# Designing a minibinder against RPC9

How can a small helical protein suit a surface where greasy side chains, polar groups and acids sit side by side across helices and loops? That is the problem posed by this site on RPC9, a subunit of DNA-directed RNA polymerase III from *Candida glabrata*. All structures and binding outcomes here are computed, not measured.

Target: MKVLETRDAFLSDYEVLQHLSKMERQYHWDDESIAEMSTKKRHMHRKRPYNNPALQRITRDVIDYLKMNKYDVAQEEEEDVKKMSPLCNLNDDKFTELVMRLNQYELFQAEKLQIVNQLPVQMVHLYAIVEECDTRFTQEQIDALLQLVAEYV

Starting binder, 89 residues: GKYKKILNFLKYLLNQLKIIQKKYPKKLTKLRKKLVKEMIQFLKDAIKIVKKFQKKKNKKYKKQFFQLFSQNPSNAIKYIKRFIKKVIK

The two are predicted to dock like this:
């Protein structure tokens, strides 16, 4: 399932999403900026989009991929099927808080990374991420971890 | 078709977990008994999703069916398969 080599710190999916979103705004590749440029005369004092179509395309593709709901299958769902990843519910303060709370558990860095990326709210999903979860943690700790993650989805 | 193959595989995993509960209760700690119950419920829900889509092909059921192949449900199914092999070994 996963093999993690110790190295430099890896970026979480949330951090990548924030970085790429910031890049889109800085390069004026967002839909609002593009629409404004197409309707305004060139003599206006607006910055032009950075001209790099290949980078622009892959940046948008990665952002769209990260925003997709790919984590849970909802059972007995209403008509409003969640279209967006729970990562979209995070902001910098919530992400920092989540990481700080996860740090209070004896989890490997790779496991913490997968938890913040996958946001598991079910026992089977947490067990798929955390090696030997039932020997490393008590039932109370496992329930607390699931409840902790649930606060951020 | 292809939906039958997936359905048969999920039913196989479900049956194996039920066998573990019945024939191998001594290999299950308290936490593993709870885990097996949750795995069973997860598989029952997945089977229900496949059956609903097989019966009625609408947008809602199609989304639910393809979400079974997304990262978390797919990882859960793989973990269940590994867990069964460990216990029955």
């Amino acid at each position: 399932m996963k093999v993690l080599e110790t190295r430099d710190a890896f970026l979480s999916d949330y951090e990548v999403l924030q970085h790429l979103s910031k890049m889109e705004r800085q390069y004026h590749w967002d839909d609002e900026s593009i629409a404004e440029m197409s309707t305004k005369k060139r003599h206006m004092h607006r910055k032009r989009p950075y001209n790099n179509p290949a980078l622009q395309r892959i940046t948008r593709d990665v952002i769209d991929y990260l925003k997709m709901n790919k984590y849970d299958v909802a059972q007995e769902e209403e008509e409003d099927v969640k279209k967006m990843s729970p990562l979209c519910n995070l902001n910098d303060d919530k992400f920092t808080e989540l990481v700080m709370r996860l740090n209070q558990y004896e989890l490997f860095q790779a496991e913490k990374l997968q938890i913040v990326n996958q946001l598991p709210v079910q026992m089977v999903h947490l067990y798929a991420i955390v090696e030997e979860c039932d020997t490393r943690f008590t039932q109370e700790q496992i329930d607390a971890l699931l409840q902790l993650v649930a606060e951020y989805v | 078709g292809k939906y039958k193959k997936i359905l048969n595989f999920l039913k196989y995993l479900l049956n194996q977990l039920k066998i573990i509960q019945k024939k191998y209760p001594k290999k299950l700690t308290k936490l593993r008994k709870k885990l097996v119950k949750e795995m069973i419920q997860f598989l029952k829900d997945a089977i229900k999703i496949v059956k609903k889509f097989q019966k009625k092909k609408n947008k809602k059921y199609k989304k639910q069916f393809f979400q079974l192949f997304s990262q978390n449900p797919s990882n859960a199914i793989k973990y269940i398969k590994r867990f069964i092999k460990k216990v029955i070994k």

Each candidate is built on the current lead, the best design so far, and compared with it. Replacements are in the binder, and the residues they touch belong to the target.

## P73N and A76V

In helix 4, P73 rests on the target's V73, and A76 grazes V124 and H125. What do asparagine and valine do here?

The candidate is predicted to bind better and becomes the lead. N73 hydrogen-bonds to the K70 backbone, and V76 lies against H125. Proline lacks a hydrogen-bond donor and alanine fills little space, so either replacement could be helping.

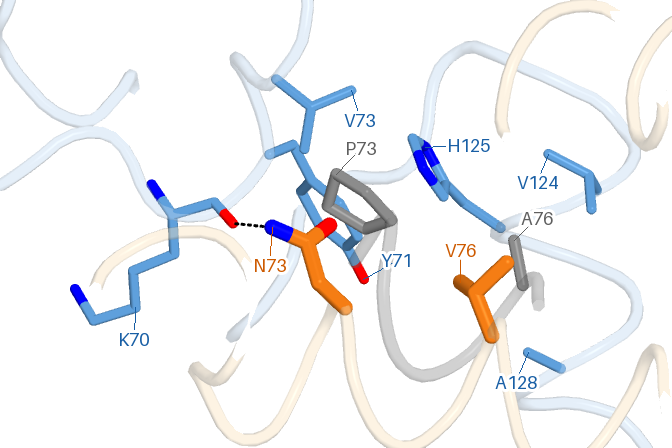
P73N and A76V near target K70, V73, V124 and H125, with old side chains gray, new ones orange and target residues blue. Each close-up shows one of several predicted models, with close polar atoms joined by dashes; the text counts only contacts that most of the models share.

## E38D, F42L and Q64M

E38 hydrogen-bonds to the backbone of M123 and V124, F42 touches V73, and Q64 brushes Q75. How do two smaller side chains and a methionine fare?

This is a predicted loss. D38 and L42 only skim the target, and M64 finds no lasting partner. Aspartate is probably too short for those backbone bonds, though its effect is not isolated.

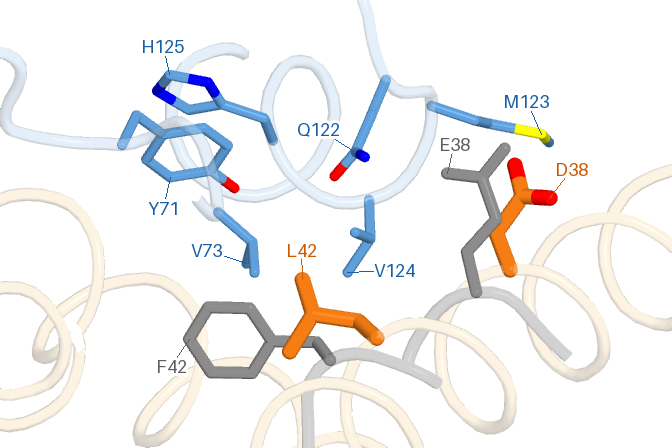
E38D and F42L near target V73, M123 and V124.

## L31H and L35F

In helix 2, L31 meets Q139, while L35 lies against M123, V124 and Y127. Can rings stand in for these leucines?

The candidate is predicted to bind worse. Its placement is uncertain, so contacts cannot explain why, although flat rings may fit poorly where branched chains sat.

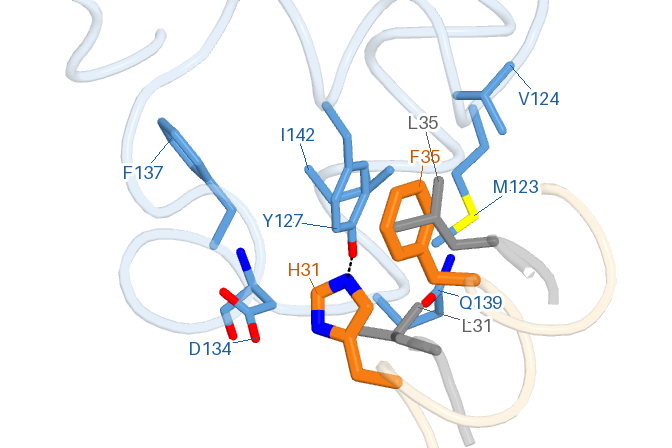
L31H and L35F near target M123, Y127 and Q139.

## L35E, D45L and I49G

L35 covers the M123, V124 and Y127 patch, and both D45 and I49 touch V73. What follows from glutamate, leucine and glycine at these positions?

A large predicted loss follows, with no reliable pose. A charge on the greasy patch could be costly, as could a helix-loosening glycine.

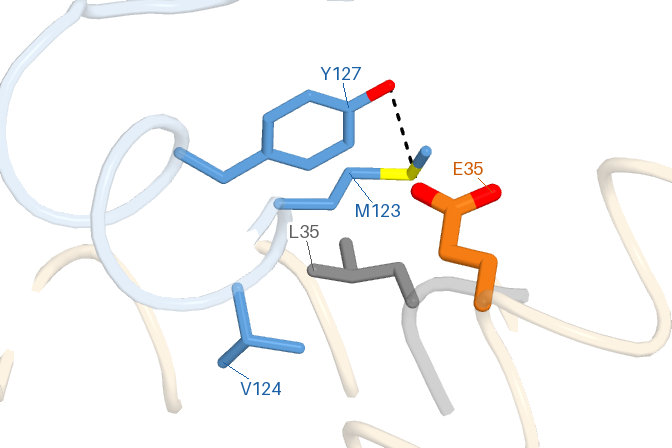
L35E near target M123, V124 and Y127.

## R32M and D45S

R32 forms a salt bridge with D134, and D45 touches V73. What happens when both become neutral?

The candidate is predicted to bind far worse and cannot be placed with confidence. Methionine cannot make the salt bridge, a plausible cause, but D45S may contribute.

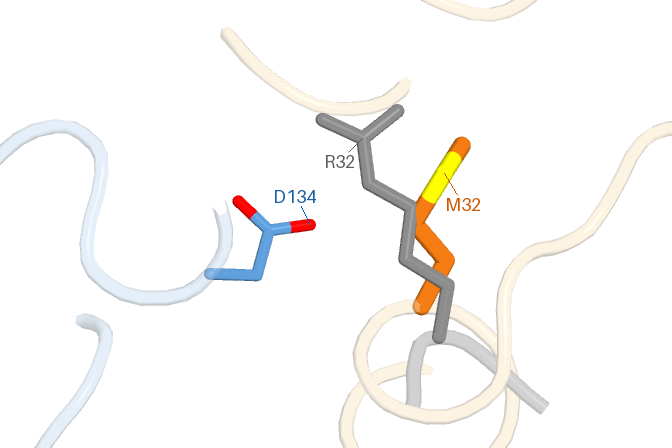
R32M near target D134, with the variant laid onto the earlier design's pose.

## F42Y and V76F

F42 sits against V73, and V76 against H125. How does the site respond to an added hydroxyl and a new ring?

The predicted loss is large, and the pose is unresolved. Crowding at either position is a possible reason.

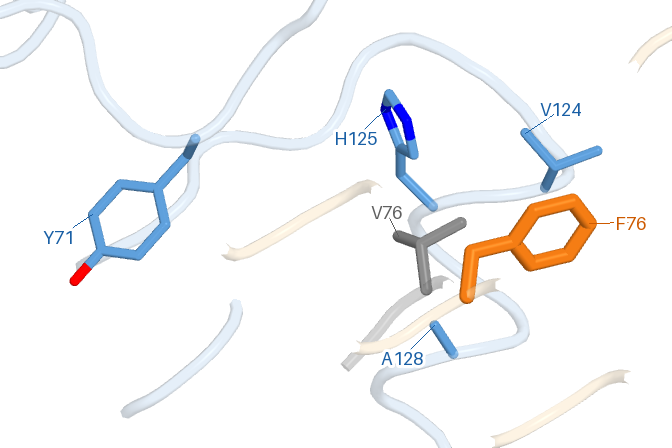
V76F near target Y71, V124, H125 and A128.

## N72P

N72, at the start of helix 4, touches Y71 and Q118. What does proline do in its place?

It brings a predicted gain and is carried forward. P72 keeps both partners and adds K70, although the binder's S70 loses a hydrogen bond to that residue's backbone. Proline suits a helix's first turn, where it may stiffen the chain while offering a compact nonpolar surface.

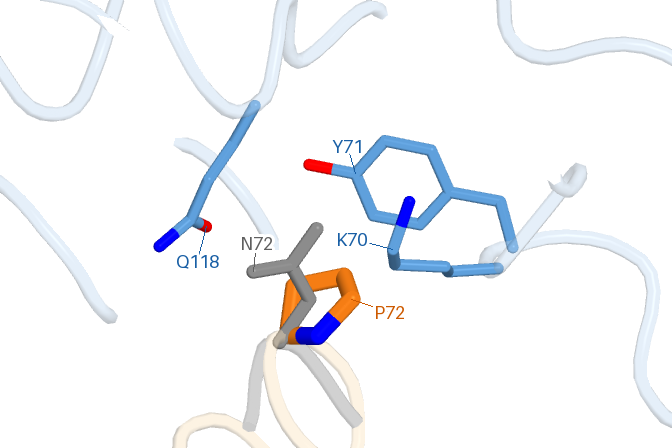
N72P near target K70, Y71 and Q118.

## V76R

In the current lead, V76 only lightly meets V124, H125 and A128. How does a long, charged arginine compare?

It is predicted to bind far worse. R76 hydrogen-bonds to the Y71 backbone and presses on V124 and H125, while the binder's P72 loses touch with K70. Bulk and partly buried charge probably cost more than the new contacts repay.

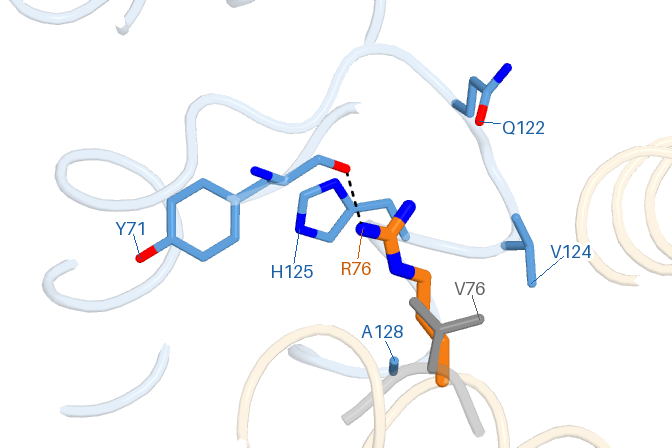
V76R near target Y71, V124 and H125.

## Q71K

The binder's loop residue Q71 brushes Y65, K70 and Q118. Does lysine change anything?

Yes, the candidate is predicted to bind worse. K71 holds no persistent contact, and other contacts shift both ways. Repulsion from the target's K70 is conceivable, but the contacts give no clear explanation.

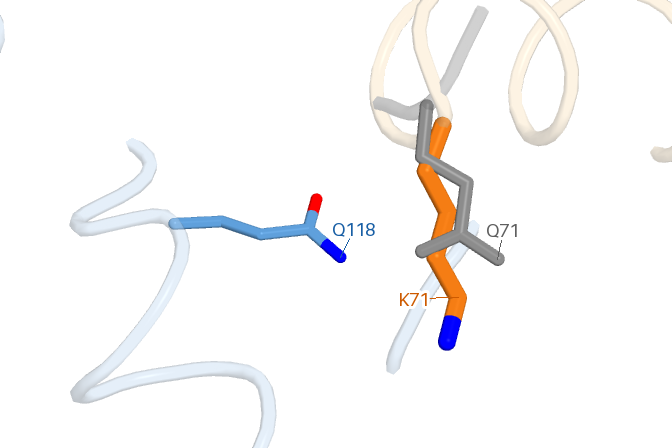
Q71K near target Q118.

## K34I

K34 lies along M123. How does isoleucine serve beside this greasy partner?

The result is a predicted loss, although I34 still touches M123. Lysine's charge may matter, since it forms a salt bridge with the target's D143 in the starting design.

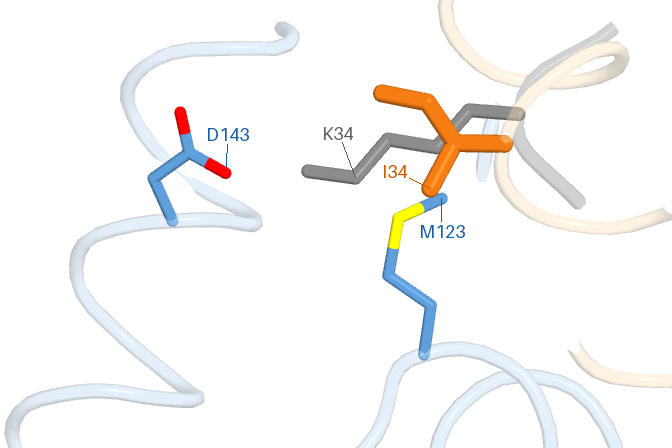
K34I near target M123 and D143.

## N75Q and Y79F

N75 just reaches Q118 and A128, while Y79 rests on Y127 and A128. What comes of lengthening the amide and removing the hydroxyl?

The pair is predicted to bind better and joins the lead. Q75 hydrogen-bonds to Q114, Q118 and the A128 backbone, and F79 keeps tyrosine's partners. Glutamine's extra reach is the likelier reason, though neither replacement is tested alone.

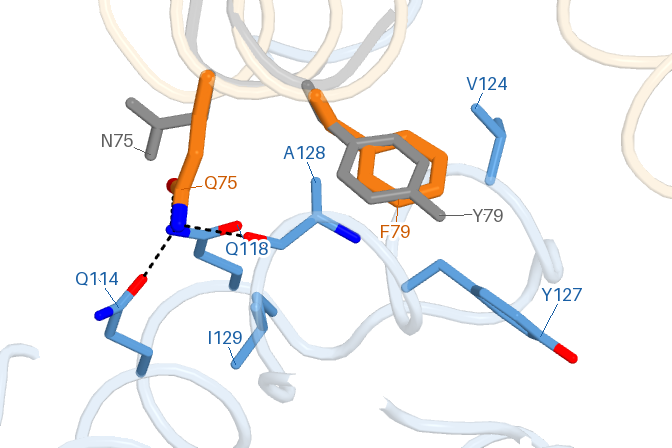
N75Q and Y79F near target Q114, Q118, Y127 and A128.

## L31M, A46K and L68F

L31 now touches M123 and Q139, A46 has no regular partner, and L68 in helix 3 grazes V73. What do three longer side chains do?

They give a predicted gain, and all are kept. The binder shifts: M31 meets D134 and Q139, K46 hydrogen-bonds to the Y71 backbone, and F68 settles on V73. The binder's F42 also gains the target's Y71, so the benefit may come from the overall reseating.

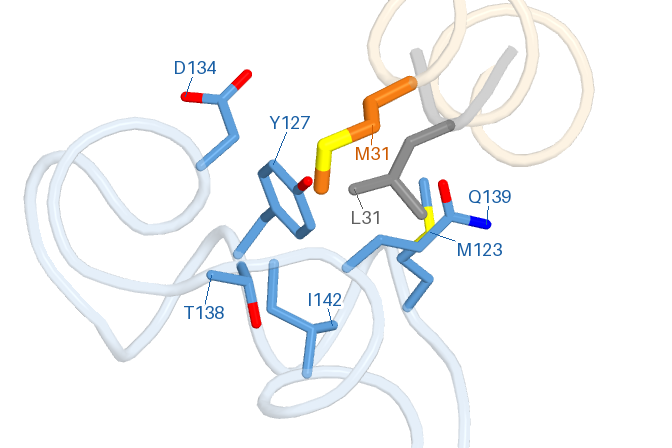
L31M near target M123, D134 and Q139.

## K46Q and F68Y

K46 bonds to the Y71 backbone, and F68 covers V73. How do glutamine and tyrosine compare?

Predicted binding is essentially unchanged, so the lead stays. Y68 still covers V73, but Q46 loses the bond, and the binder's E38 loses its backbone bonds too. New contacts from the binder's M31 to T138 and Q75 to A128 may compensate.

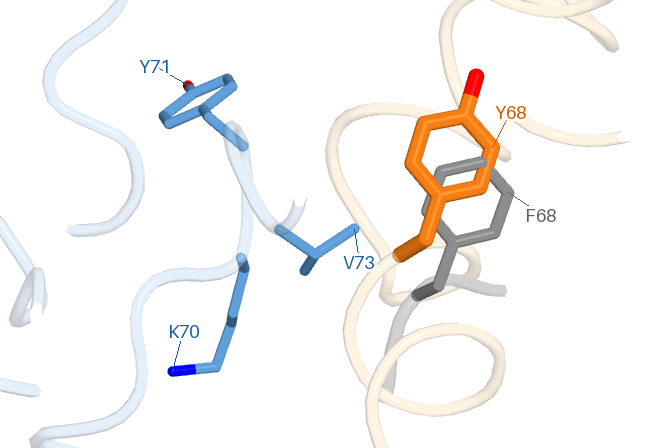
F68Y near target K70, Y71 and V73.

## M39E, I49V and P72S

M39 skims V124, I49 skims Q75, and P72 nestles among K70, Y71, Q118 and H125. What is the effect of glutamate, valine and serine?

The candidate is predicted to bind far worse. It adopts a different pose in which none of the three keeps a stable contact. Losing the well-seated proline is a likely cause, though an acid near V124 could also hurt.

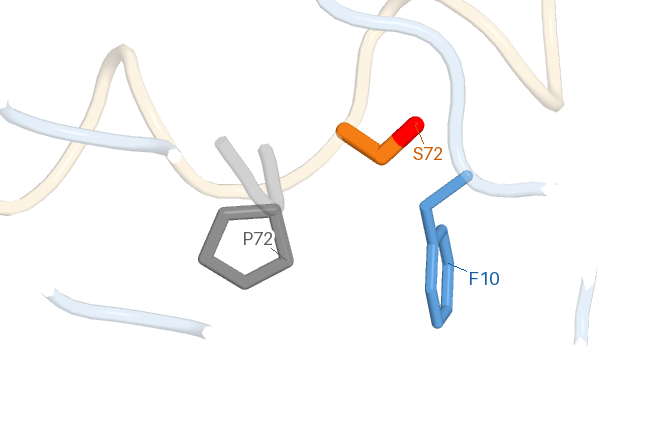
P72S with target F10 drawn and the old binder laid onto the new pose.

## M31L and V76M

M31 touches D134 and Q139, and V76 touches H125 and A128. What if leucine returns at 31 while 76 becomes methionine?

A large predicted loss results. L31 meets M123 instead, M76 spreads over Y71, V124 and H125, and the binder's F68 comes off V73. As with arginine, a long side chain at 76 may disturb the fit, but the reversion could share the blame.

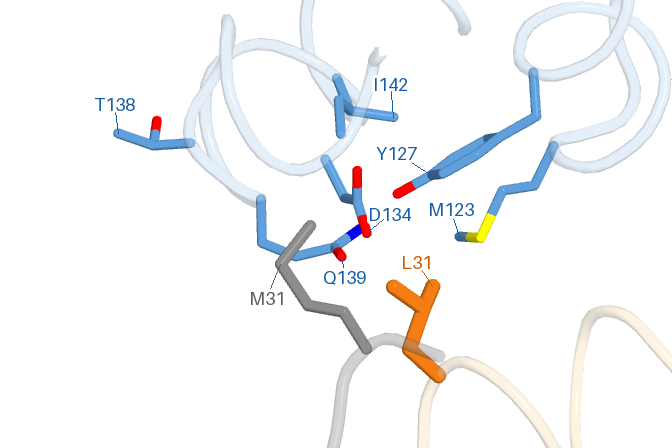
M31L near target M123, D134 and Q139.

## M39K and F42W

M39 lies at the edge of V124, and F42 rests on Y71 and V124. How do lysine and tryptophan fare?

This pair is predicted to bind far worse, with no trustworthy pose. A charge beside V124 or an oversized ring could be responsible.

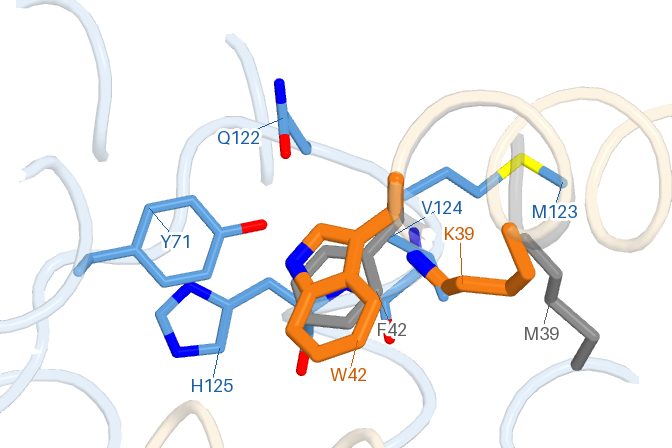
F42W and M39K near target Y71, M123 and V124, with the variant laid onto the earlier design's pose.

## The resulting design

The best design carries L31M, A46K, L68F, N72P, P73N, N75Q, A76V and Y79F. It is predicted to bind far better than the start, with a confidently modelled interface.

Final binder: GKYKKILNFLKYLLNQLKIIQKKYPKKLTKMRKKLVKEMIQFLKDKIKIVKKFQKKKNKKYKKQFFQFFSQPNSQVIKFIKRFIKKVIK

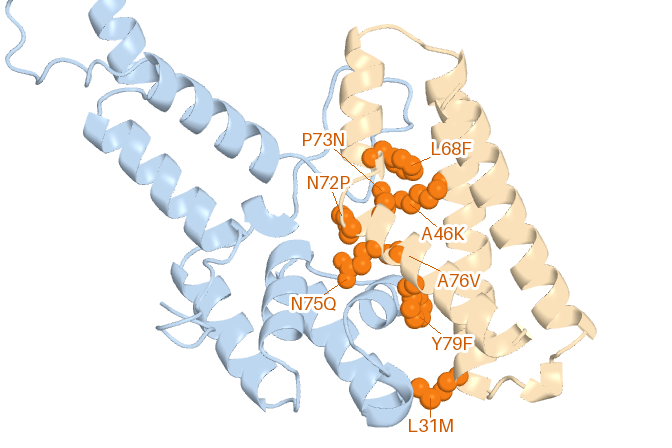
The final complex, with the target pale blue, the binder pale orange and side chains that differ from the start as orange spheres.

## What this target wants

The predictions favor nonpolar cover of the target's M123 to A128 stretch and its Y71 and V73. The binder supplies this with leucine at 35, a compact valine at 76 and aromatic rings at 42, 68 and 79. Proline at 72 fits among the target's K70, Y71, Q118 and H125, while a flexible methionine at 31 reaches D134 and Q139.

Around that core, they favor polar side chains that reach their partners: R32 for the target's D134, E38 and N73 for exposed backbone, and Q75 for Q114 and Q118. Lysine is preferred to isoleucine at 34 and glutamine to lysine at 71, while 46 and 68 appear to allow some variation.

The predictions argue against bulk at 76, most directly arginine. On weaker evidence from combined replacements, they also disfavor charge at 35 or 39, rings at 31 or 35, shortening E38, and giving up R32, F42 or P72.